The surface this binder covers has three parts: an exposed β-strand, the loop leading into it, and neighbouring helices that supply polar and charged side chains. It belongs to cytokinin riboside 5'-monophosphate phosphoribohydrolase from Chytridiomycetes.

Target sequence: MTTTTSTTTTLTPTTICVFCGSSPGTNPLYAAAARDLGRAIARRGLGLVYGGGTHGLMGAVANAAHDAGAPVLGFIPQAMTQFEGLLPVGEMHLVPDMHTRKRRMAEEAGAFIALPGGFGTLEELFEMLTWSQLAIHRKPIGILNTDGFYAPLLALIDRAVQDGFIRPQARGLLVVRDTVDELMEAVMAFEDAPAGARYGLDWTSDGSGKKVAPPDHGKKGGVVDV

Starting minibinder, 92 residues: MAEYIGLSESLRRSLERIRRKYGIEIIAARRGDELTIYVRKRRPDGSIKFEAIIVYKNGEIKVRPLNRIYLEEDGREFWAVVSDIADAIERQ

A model of the two together, with the target as the first chain:
């Protein structure tokens, strides 16, 4: 909900960064959901940020978004441009290494969604969850739990909460839905995680050498410099 | 076909080598801190094999295909061209 006042500068998410497998997996529902997500991004007037790959779910979401008219931004390490079968979709940004690839994807994204995938997908998902917990960003993070693919991971996360390795409030950093439309609705409606979900770090120091201030008691996380 | 405007001699020679190596058209111009490079490869029947704009600014290389590339062998050649151009940019 936005007023018609034109002088307000707001950082509104306009892009969804998708983490997903470079293979289609064995269940055809995975690729179908990836294509549905790409089209949903386009229907909502959003852009796609992705890892630049051609195959599997990564290619499925990127081609679907692009064919439906969404802007698509791919981030690909220069060394991987020789990867067989690589076909460009949308605007491709060459980056020097995997660290830069992940950083630039996170910078361009207004929100993150994980589809089914392997180690790379999980690594990217947990990096964004950890960054959110450390208050490096406050962007929504969603999982599309197609055909229950993520149920075992969610059970492990719940066990980590039960055993004291993850704060109960930090579970609220993650949005999980079974369908594209439900997930997109929840991600776009996300306001912030419960109080206490994040550590009270402030990465926006004014350059004077001041330390990160602790969080306010009973209030949501820190302050972002605008 | 080639046209180079405002480029260092080193970059000009690199782009000319790349043009000959791949049999492509290159138009490149530097305006201030932005370098724009247009590339196009045609098939013998005159249709476009690939066409793109490569922009270097603020230490970043952005590649915008102007046509859709469907064949993996064309994609391999396209990215070979882009990679060689990126290397040339990063050298000077």
């Amino acid at each position: 909900m936005t007023t018609t006042t034109s002088t307000t500068t707001t950082l509104t998410p306009t892009t969804i960064c998708v983490f997903c497998g470079s293979s289609p997996g064995t269940n055809p529902l995975y690729a179908a959901a990836a294509r549905d997500l790409g089209r949903a991004i386009a229907r909502r007037g959003l852009g796609l940020v992705y890892g630049g790959g051609t195959h599997g779910l990564m290619g499925a979401v990127a081609n679907a978004a692009h064919d439906a008219g969404a802007p698509v931004l791919g981030f690909i390490p220069q060394a991987m441009t020789q990867f067989e079968g690589l076909l460009p979709v949308g605007e491709m940004h060459l980056v020097p290494d995997m660290h830069t690839r992940k950083r630039r994807m996170a910078e361009e994204a207004g929100a993150f969604i994980a589809l089914p995938g392997g180690f790379g997908t999980l690594e990217e998902l947990f990096e964004m969850l950890t960054w959110s917990q450390l208050a490096i960003h406050r962007k929504p993070i969603g999982i599309l739990n197609t055909d229950g693919f993520y149920a075992p991971l969610l059970a492990l996360i719940d066990r980590a909460v039960q055993d004291g390795f993850i704060r109960p409030q930090a579970r609220g950093l993650l949005v999980v839905r079974d369908t594209v439309d439900e997930l997109m609705e929840a991600v776009m409606a996300f306001e912030d995680a419960p109080a206490g979900a994040r550590y009270g770090l402030d990465w926006t120091s004014d350059g004077s050498g001041k330390k990160v201030a602790p969080p306010d008691h009973g209030k949501k996380g820190g302050v972002v410099d605008v | 076909m080639a046209e180079y405007i405002g480029l260092s001699e080193s970059l000009r020679r690199s782009l000319e080598r790349i043009r000959r190596k791949y049999g492509i058209e290159i138009i490149a111009a530097r305006r201030g801190d932005e370098l724009t490079i247009y590339v196009r490869k045609r098939r013998p029947d005159g249709s476009i094999k690939f066409e793109a704009i490569i922009v270097y600014k603020n230490g970043e290389i952005k590649v915008r295909p102007l046509n859709r590339i469907y064949l993996e062998e064309d994609g391999r050649e396209f990215w070979a061209v882009v990679s060689d151009i990126a290397d040339a940019i990063e050298r000077q």

Every structure here is a computed model, and every effect on binding is estimated from the modelled interface rather than measured.

In the starting model, the binder's fourth strand pairs with the target strand through backbone hydrogen bonds, from binder Ile61 to target Leu94 and from binder Val63 to target Met92. The binder's second helix lies across the target loop around Pro88 and reaches target Gln78. Each candidate is made from the working design, the best one so far, and compared with it.

## Candidate 1: K62V

Binder Lys62, on the pairing strand, forms a salt bridge with target Glu91 and rests against target His93. What happens when valine takes its place?

Prediction: The mutation is predicted to strengthen binding, and K62V enters the working design. Val62 lies against both Glu91 and His93. Its β-branched side chain suits a strand and may steady the pairing enough to outweigh the lost salt bridge.

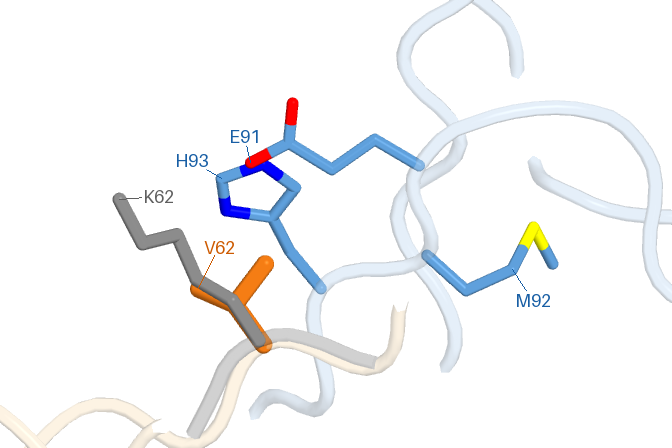
K62V beside target Glu91, Met92 and His93, with the old side chain in gray, the new one in orange and target residues in blue. These views use one predicted model apiece and draw its polar contacts as dashes; the text counts only contacts that most of the models share.

## Candidate 2: I61L+W79M

Binder Ile61 pairs with target Leu94, while Trp79, on the binder's second helix, spans target Ile76, Thr81, Leu86, Pro88, Met92 and Leu94. How do two other hydrophobic residues fare?

Prediction: The calculation disfavors the pair. Leu61 keeps the contacts of isoleucine, but Met79 no longer reaches Ile76 or Leu94. Binder Val63 also loses Leu94, while binder Ala86 gains target Gln78. Thinner coverage of the hydrophobic patch is a plausible cause, though neither mutation is tested alone.

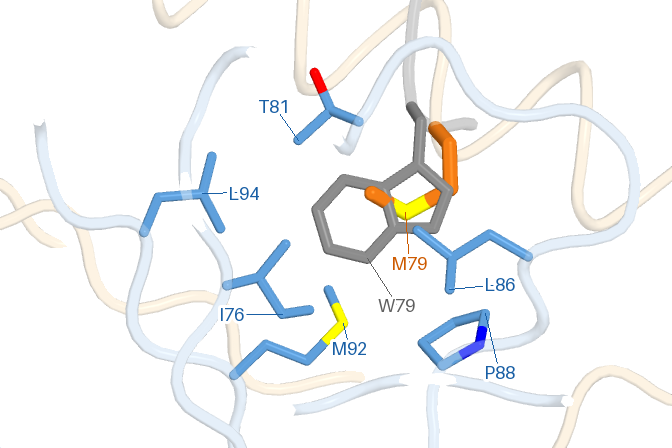
W79M among target Ile76, Thr81, Leu86, Pro88, Met92 and Leu94.

## Candidate 3: E90D

Glu90, on the binder's second helix, only grazes target Gln78. Does shortening it by one carbon matter?

Prediction: The change is predicted to be neutral and is not kept. Asp90 makes the same marginal contact, which suggests that side-chain length counts for little here.

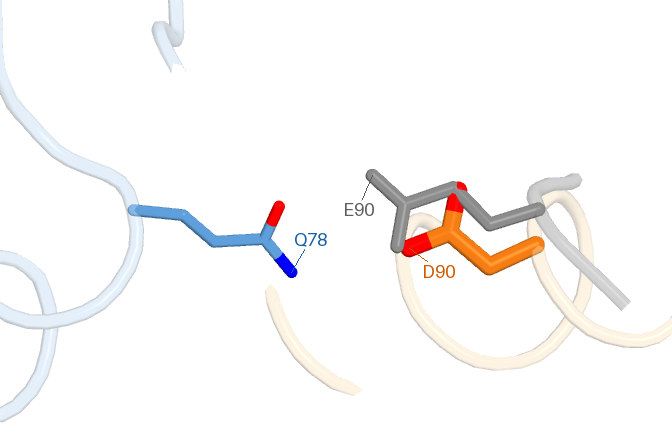
E90D near target Gln78.

## Candidate 4: V63Y

Binder Val63 hydrogen-bonds to the backbone of target Met92 and touches target Leu94. What does a large aromatic side chain do here?

Prediction: It is predicted to weaken binding sharply. Tyr63 keeps the backbone bond and contacts both Met92 and Leu94, but binder Trp79 loses those same two residues. The tyrosine probably crowds its neighbour off the patch they share.

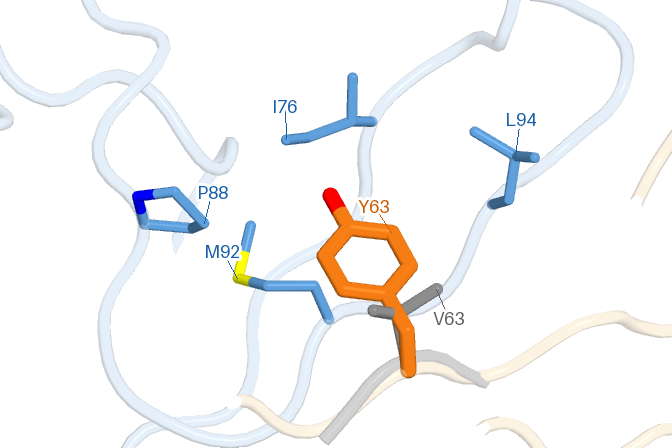
V63Y with target Ile76, Pro88, Met92 and Leu94.

## Candidate 5: A52K+E73D

Neither Ala52, on the binder's third strand, nor Glu73, on its second helix, has a consistent contact with the target. What follows from mutating both?

Prediction: This candidate is strongly disfavored by the calculation. Lys52 meets target Leu87, and Asp73 brushes the target loop from Gly85 to Leu87. Binder Gly75 and Phe78 gain loop contacts, but binder Pro65 trades target Pro88 for Gly90, and binder Val63 and Arg68 lose target Leu94 and the hydrogen bond to target Asn63, respectively. The binder seems to settle into a poorer fit, for which either mutation could be responsible.

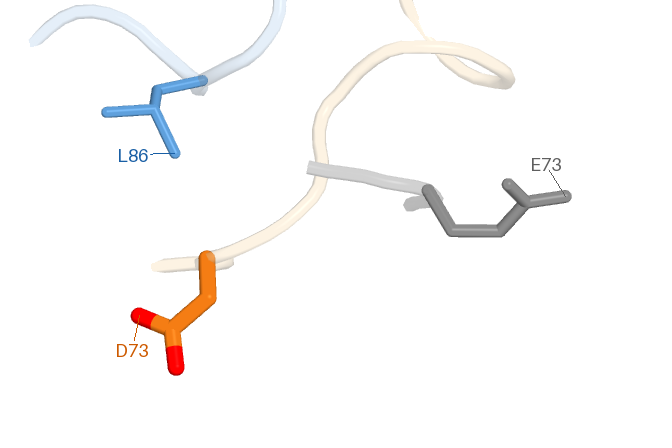
E73D near target Leu86, with the old binder laid onto the new pose.

## Candidate 6: E90L

Binder Glu90 sits at the fringe of the site, just within reach of target Gln78. What if it becomes hydrophobic?

Prediction: Predicted binding is essentially unchanged, so glutamate stays. Leu90 also only skims Gln78, and the position appears too peripheral for its charge to matter.

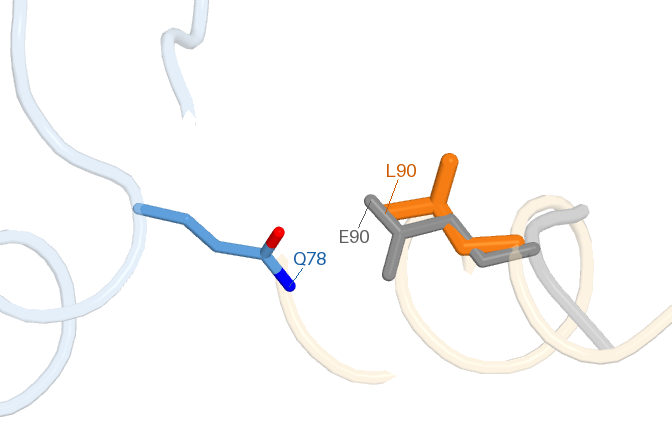
E90L near target Gln78.

## Candidate 7: E72P

Glu72, early in the binder's second helix, touches target Gly85 and lies close to the like charge of target Glu84. How does proline compare?

Prediction: The calculation has no clear preference, and the working design stands. Pro72 removes the charge pairing but makes only a glancing contact, with target Leu87. Either the repulsion is mild or its relief is offset by the lost Gly85 contact.

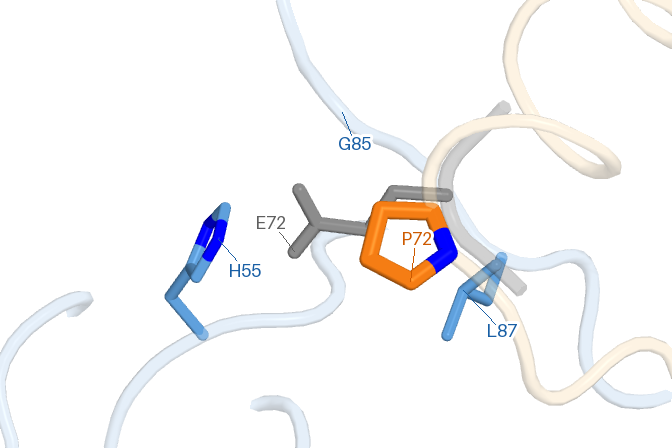
E72P with target His55, Gly85 and Leu87.

## Candidate 8: E72H+W79S

Now binder Glu72, beside target Glu84 and Gly85, becomes histidine, and binder Trp79, over the patch around target Pro88 and Met92, becomes serine. What is the combined effect?

Prediction: The pair is predicted to be highly deleterious. His72 finds no lasting partner. Ser79 touches target Gly85 and hydrogen-bonds to the backbone of target Leu86, while binder Val63, Pro65 and Phe78 pick up Met92. Since proline is tolerated at 72, losing the large ring at 79 is the likelier cause, although this is not isolated.

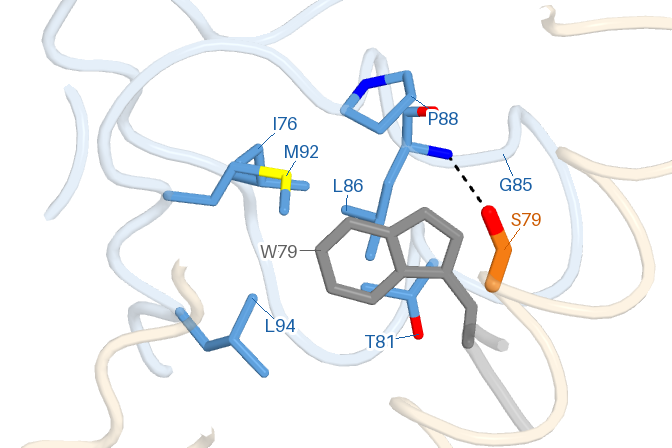
W79S among target Ile76, Thr81, Gly85, Leu86, Pro88, Met92 and Leu94.

## Candidate 9: E72A

What about simply trimming binder Glu72, the neighbour of target Glu84 and Gly85, to alanine?

Prediction: This is predicted to be neutral and is not carried forward. Ala72 lightly brushes target Gly85 and Leu87. Removing the charge has again brought no gain, so the closeness to Glu84 probably costs little.

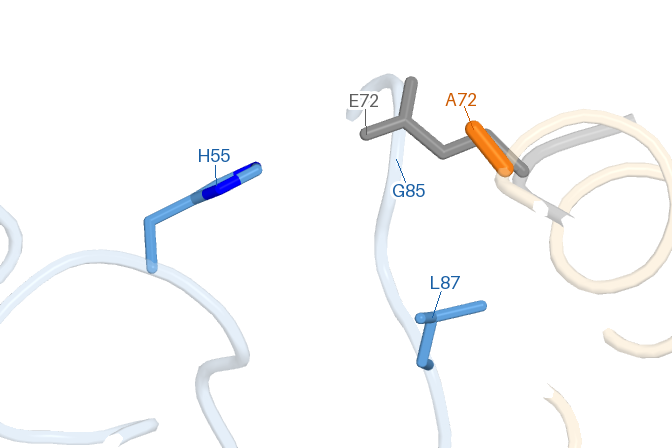
E72A with target His55, Gly85 and Leu87.

## Candidate 10: I61N+A86L

Binder Ile61 lies against target Leu94, and Ala86, on the binder's second helix, scarcely reaches target Gln78 and Leu94. What if the first turns polar and the second grows?

Prediction: Together they are predicted to weaken binding. Asn61 hydrogen-bonds with target His93 and Leu94, but the backbone-to-backbone bond is gone. Both new residues contact Leu94, while binder Val63 shifts from it to target Met92. Disturbed strand pairing may explain the result, as may crowding by Leu86.

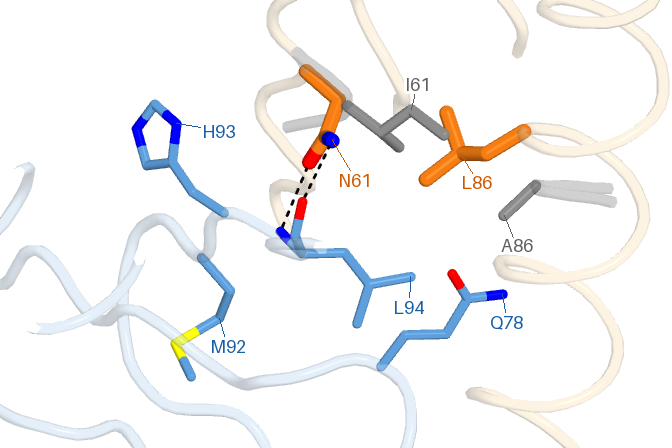
I61N+A86L with target Gln78, Met92, His93 and Leu94.

## Candidate 11: D45S+V62K

Asp45 sits in a binder loop with no stable target contact, and binder Val62 rests on target Glu91 and His93. How does serine at 45 fare with lysine restored at 62?

Prediction: The combination is disfavored by the calculation. Ser45 stays out of the interface, and Lys62 touches only His93, without its earlier salt bridge. This agrees with the first candidate in pointing to valine at 62, though an effect of D45S cannot be excluded.

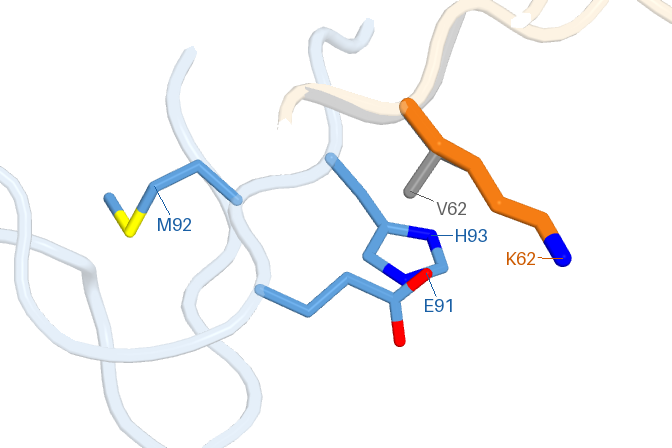
V62K beside target Glu91, Met92 and His93.

## Candidate 12: D87N

Asp87, on the binder's second helix, hydrogen-bonds to target Gln78. Does exchanging the acid for an amide make a difference?

Prediction: No real change in binding is predicted, and aspartate remains. Asn87 also bonds to Gln78, so the interaction apparently needs no charge.

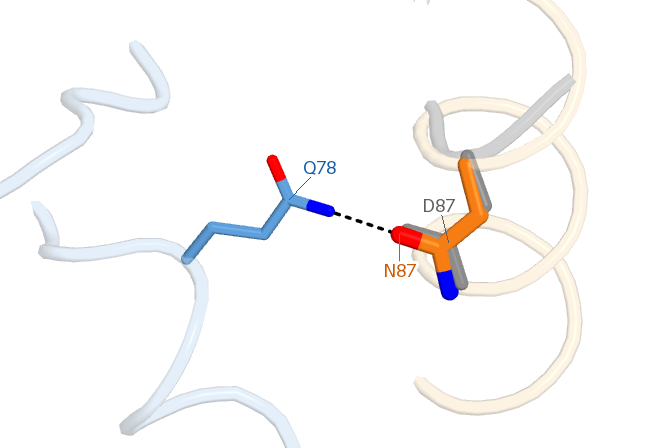
D87N near target Gln78.

## Candidate 13: I61Y

Binder Ile61 holds target Leu94 through a backbone bond and close packing. How does tyrosine behave at this point on the strand?

Prediction: It is predicted to be neutral, so isoleucine is retained. Tyr61 preserves both interactions and reaches target Gln78, while binder Arg68 gains a hydrogen bond to target His66. There seems to be more room here than at 63, but the contacts do not explain why these additions bring no gain.

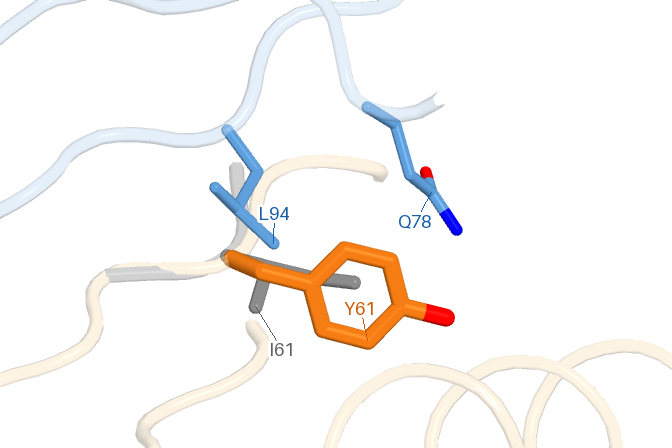
I61Y with target Gln78 and Leu94.

## Candidate 14: G75K+W79F

On the binder's second helix, Gly75 makes only faint contact with target Leu86 and Leu87, and Trp79 covers the patch that includes target Leu86, Pro88 and Met92. What comes of adding a side chain at 75 and shrinking the ring at 79?

Prediction: The pair is predicted to be beneficial, and both mutations join the working design. Lys75 lies against Pro88. Phe79 keeps Leu86, Pro88 and Met92 but gives up target Ile76, Thr81 and Leu94. Binder Val63 and Pro65 close in on Met92, and Pro65 also gains target Val89. The smaller ring may allow a snugger fit, and replacing glycine may stabilize the helix, but the credit cannot be divided.

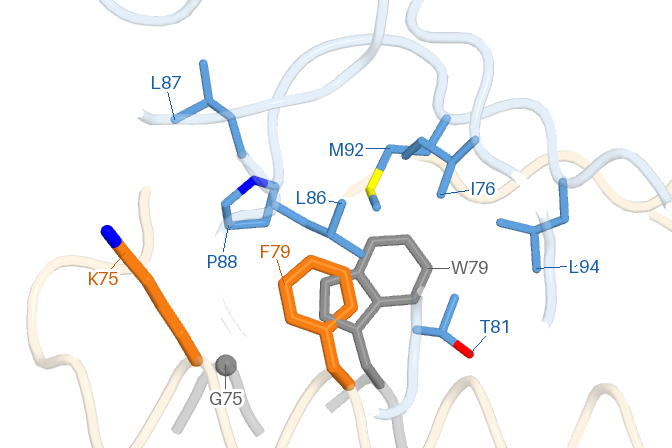
G75K+W79F among target Ile76, Thr81, Leu86, Leu87, Pro88, Met92 and Leu94.

## Candidate 15: K75I

Binder Lys75 now leans on target Pro88. What changes with an uncharged, branched side chain?

Prediction: The calculation rates the two about equally, and lysine stays. Ile75 still meets Pro88, although binder Val62 loses target Glu91. This suggests that lysine serves here through its hydrocarbon portion more than its charge.

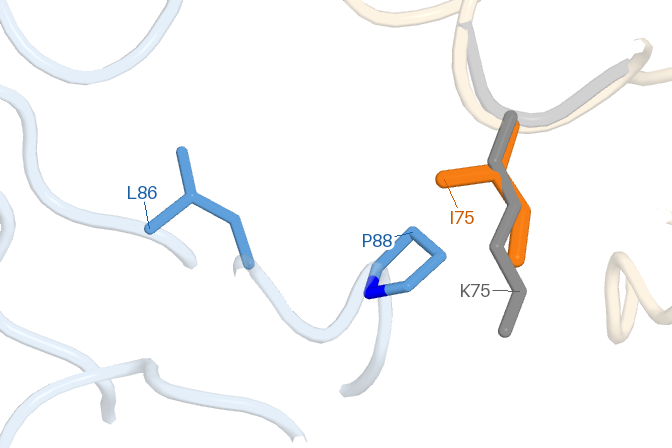
K75I with target Leu86 and Pro88.

## Candidate 16: R64H+K75P

Arg64, on the binder's pairing strand, contacts target Glu91, and binder Lys75 contacts target Pro88. What do histidine and proline do in their places?

Prediction: They are predicted to weaken binding greatly. His64 retains Glu91, but Pro75 makes no sustained contact. Binder Pro65 and Arg68 lose target Val89, and binder Arg76 no longer rests against target Glu84. Proline lacks a backbone amide hydrogen and may distort the helix here, further in than position 72, though R64H could also contribute.

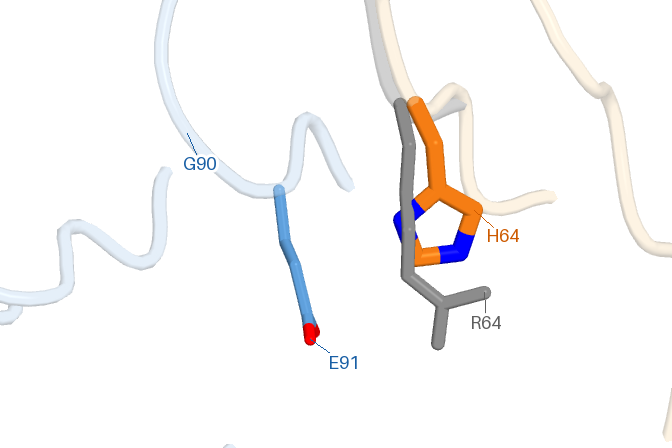
R64H beside target Gly90 and Glu91.

## What the target asks of a binder

The best design overall carries K62V+G75K+W79F. It is predicted to bind more strongly than the starting design, and its interface is modelled with confidence.

Final sequence: MAEYIGLSESLRRSLERIRRKYGIEIIAARRGDELTIYVRKRRPDGSIKFEAIIVYKNGEIVVRPLNRIYLEEDKREFFAVVSDIADAIERQ

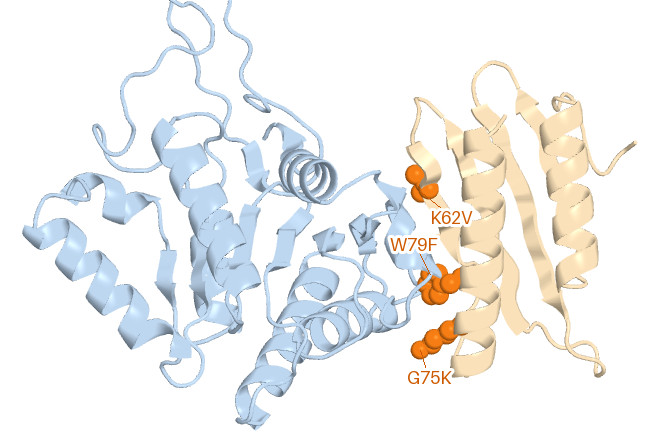
The whole final complex, with the target in pale blue, the binder in pale orange and the side chains changed by K62V+G75K+W79F as orange spheres.

The predictions favor a binder strand that pairs with target Leu94 and Met92 through positions 61 and 63. Binder position 61 accepts isoleucine or tyrosine, 62 does better with valine than lysine, and 63 does far better with compact valine than tyrosine.

Over the target's hydrophobic patch, they favor an aromatic residue at binder position 79, best as phenylalanine accompanied by lysine or isoleucine at 75. In the final model, these two positions join binder Pro65, Ile69 and Phe78 around target Pro88. Salt bridges line the rim, from binder Glu60, Arg68 and Arg76 to target Arg104, Asp67 and Glu84, respectively, although no candidate mutates those residues. Binder positions 72, 87 and 90 tolerate each single mutation tried, without gain.

Besides bulk at binder position 63, the predictions argue against combinations that remove the ring at 79, put asparagine at 61, place proline at 75 or pair A52K with E73D. On this surface, they favor keeping the strand pairing and the shared packing around target Pro88 and Met92 over adding contacts that disturb them.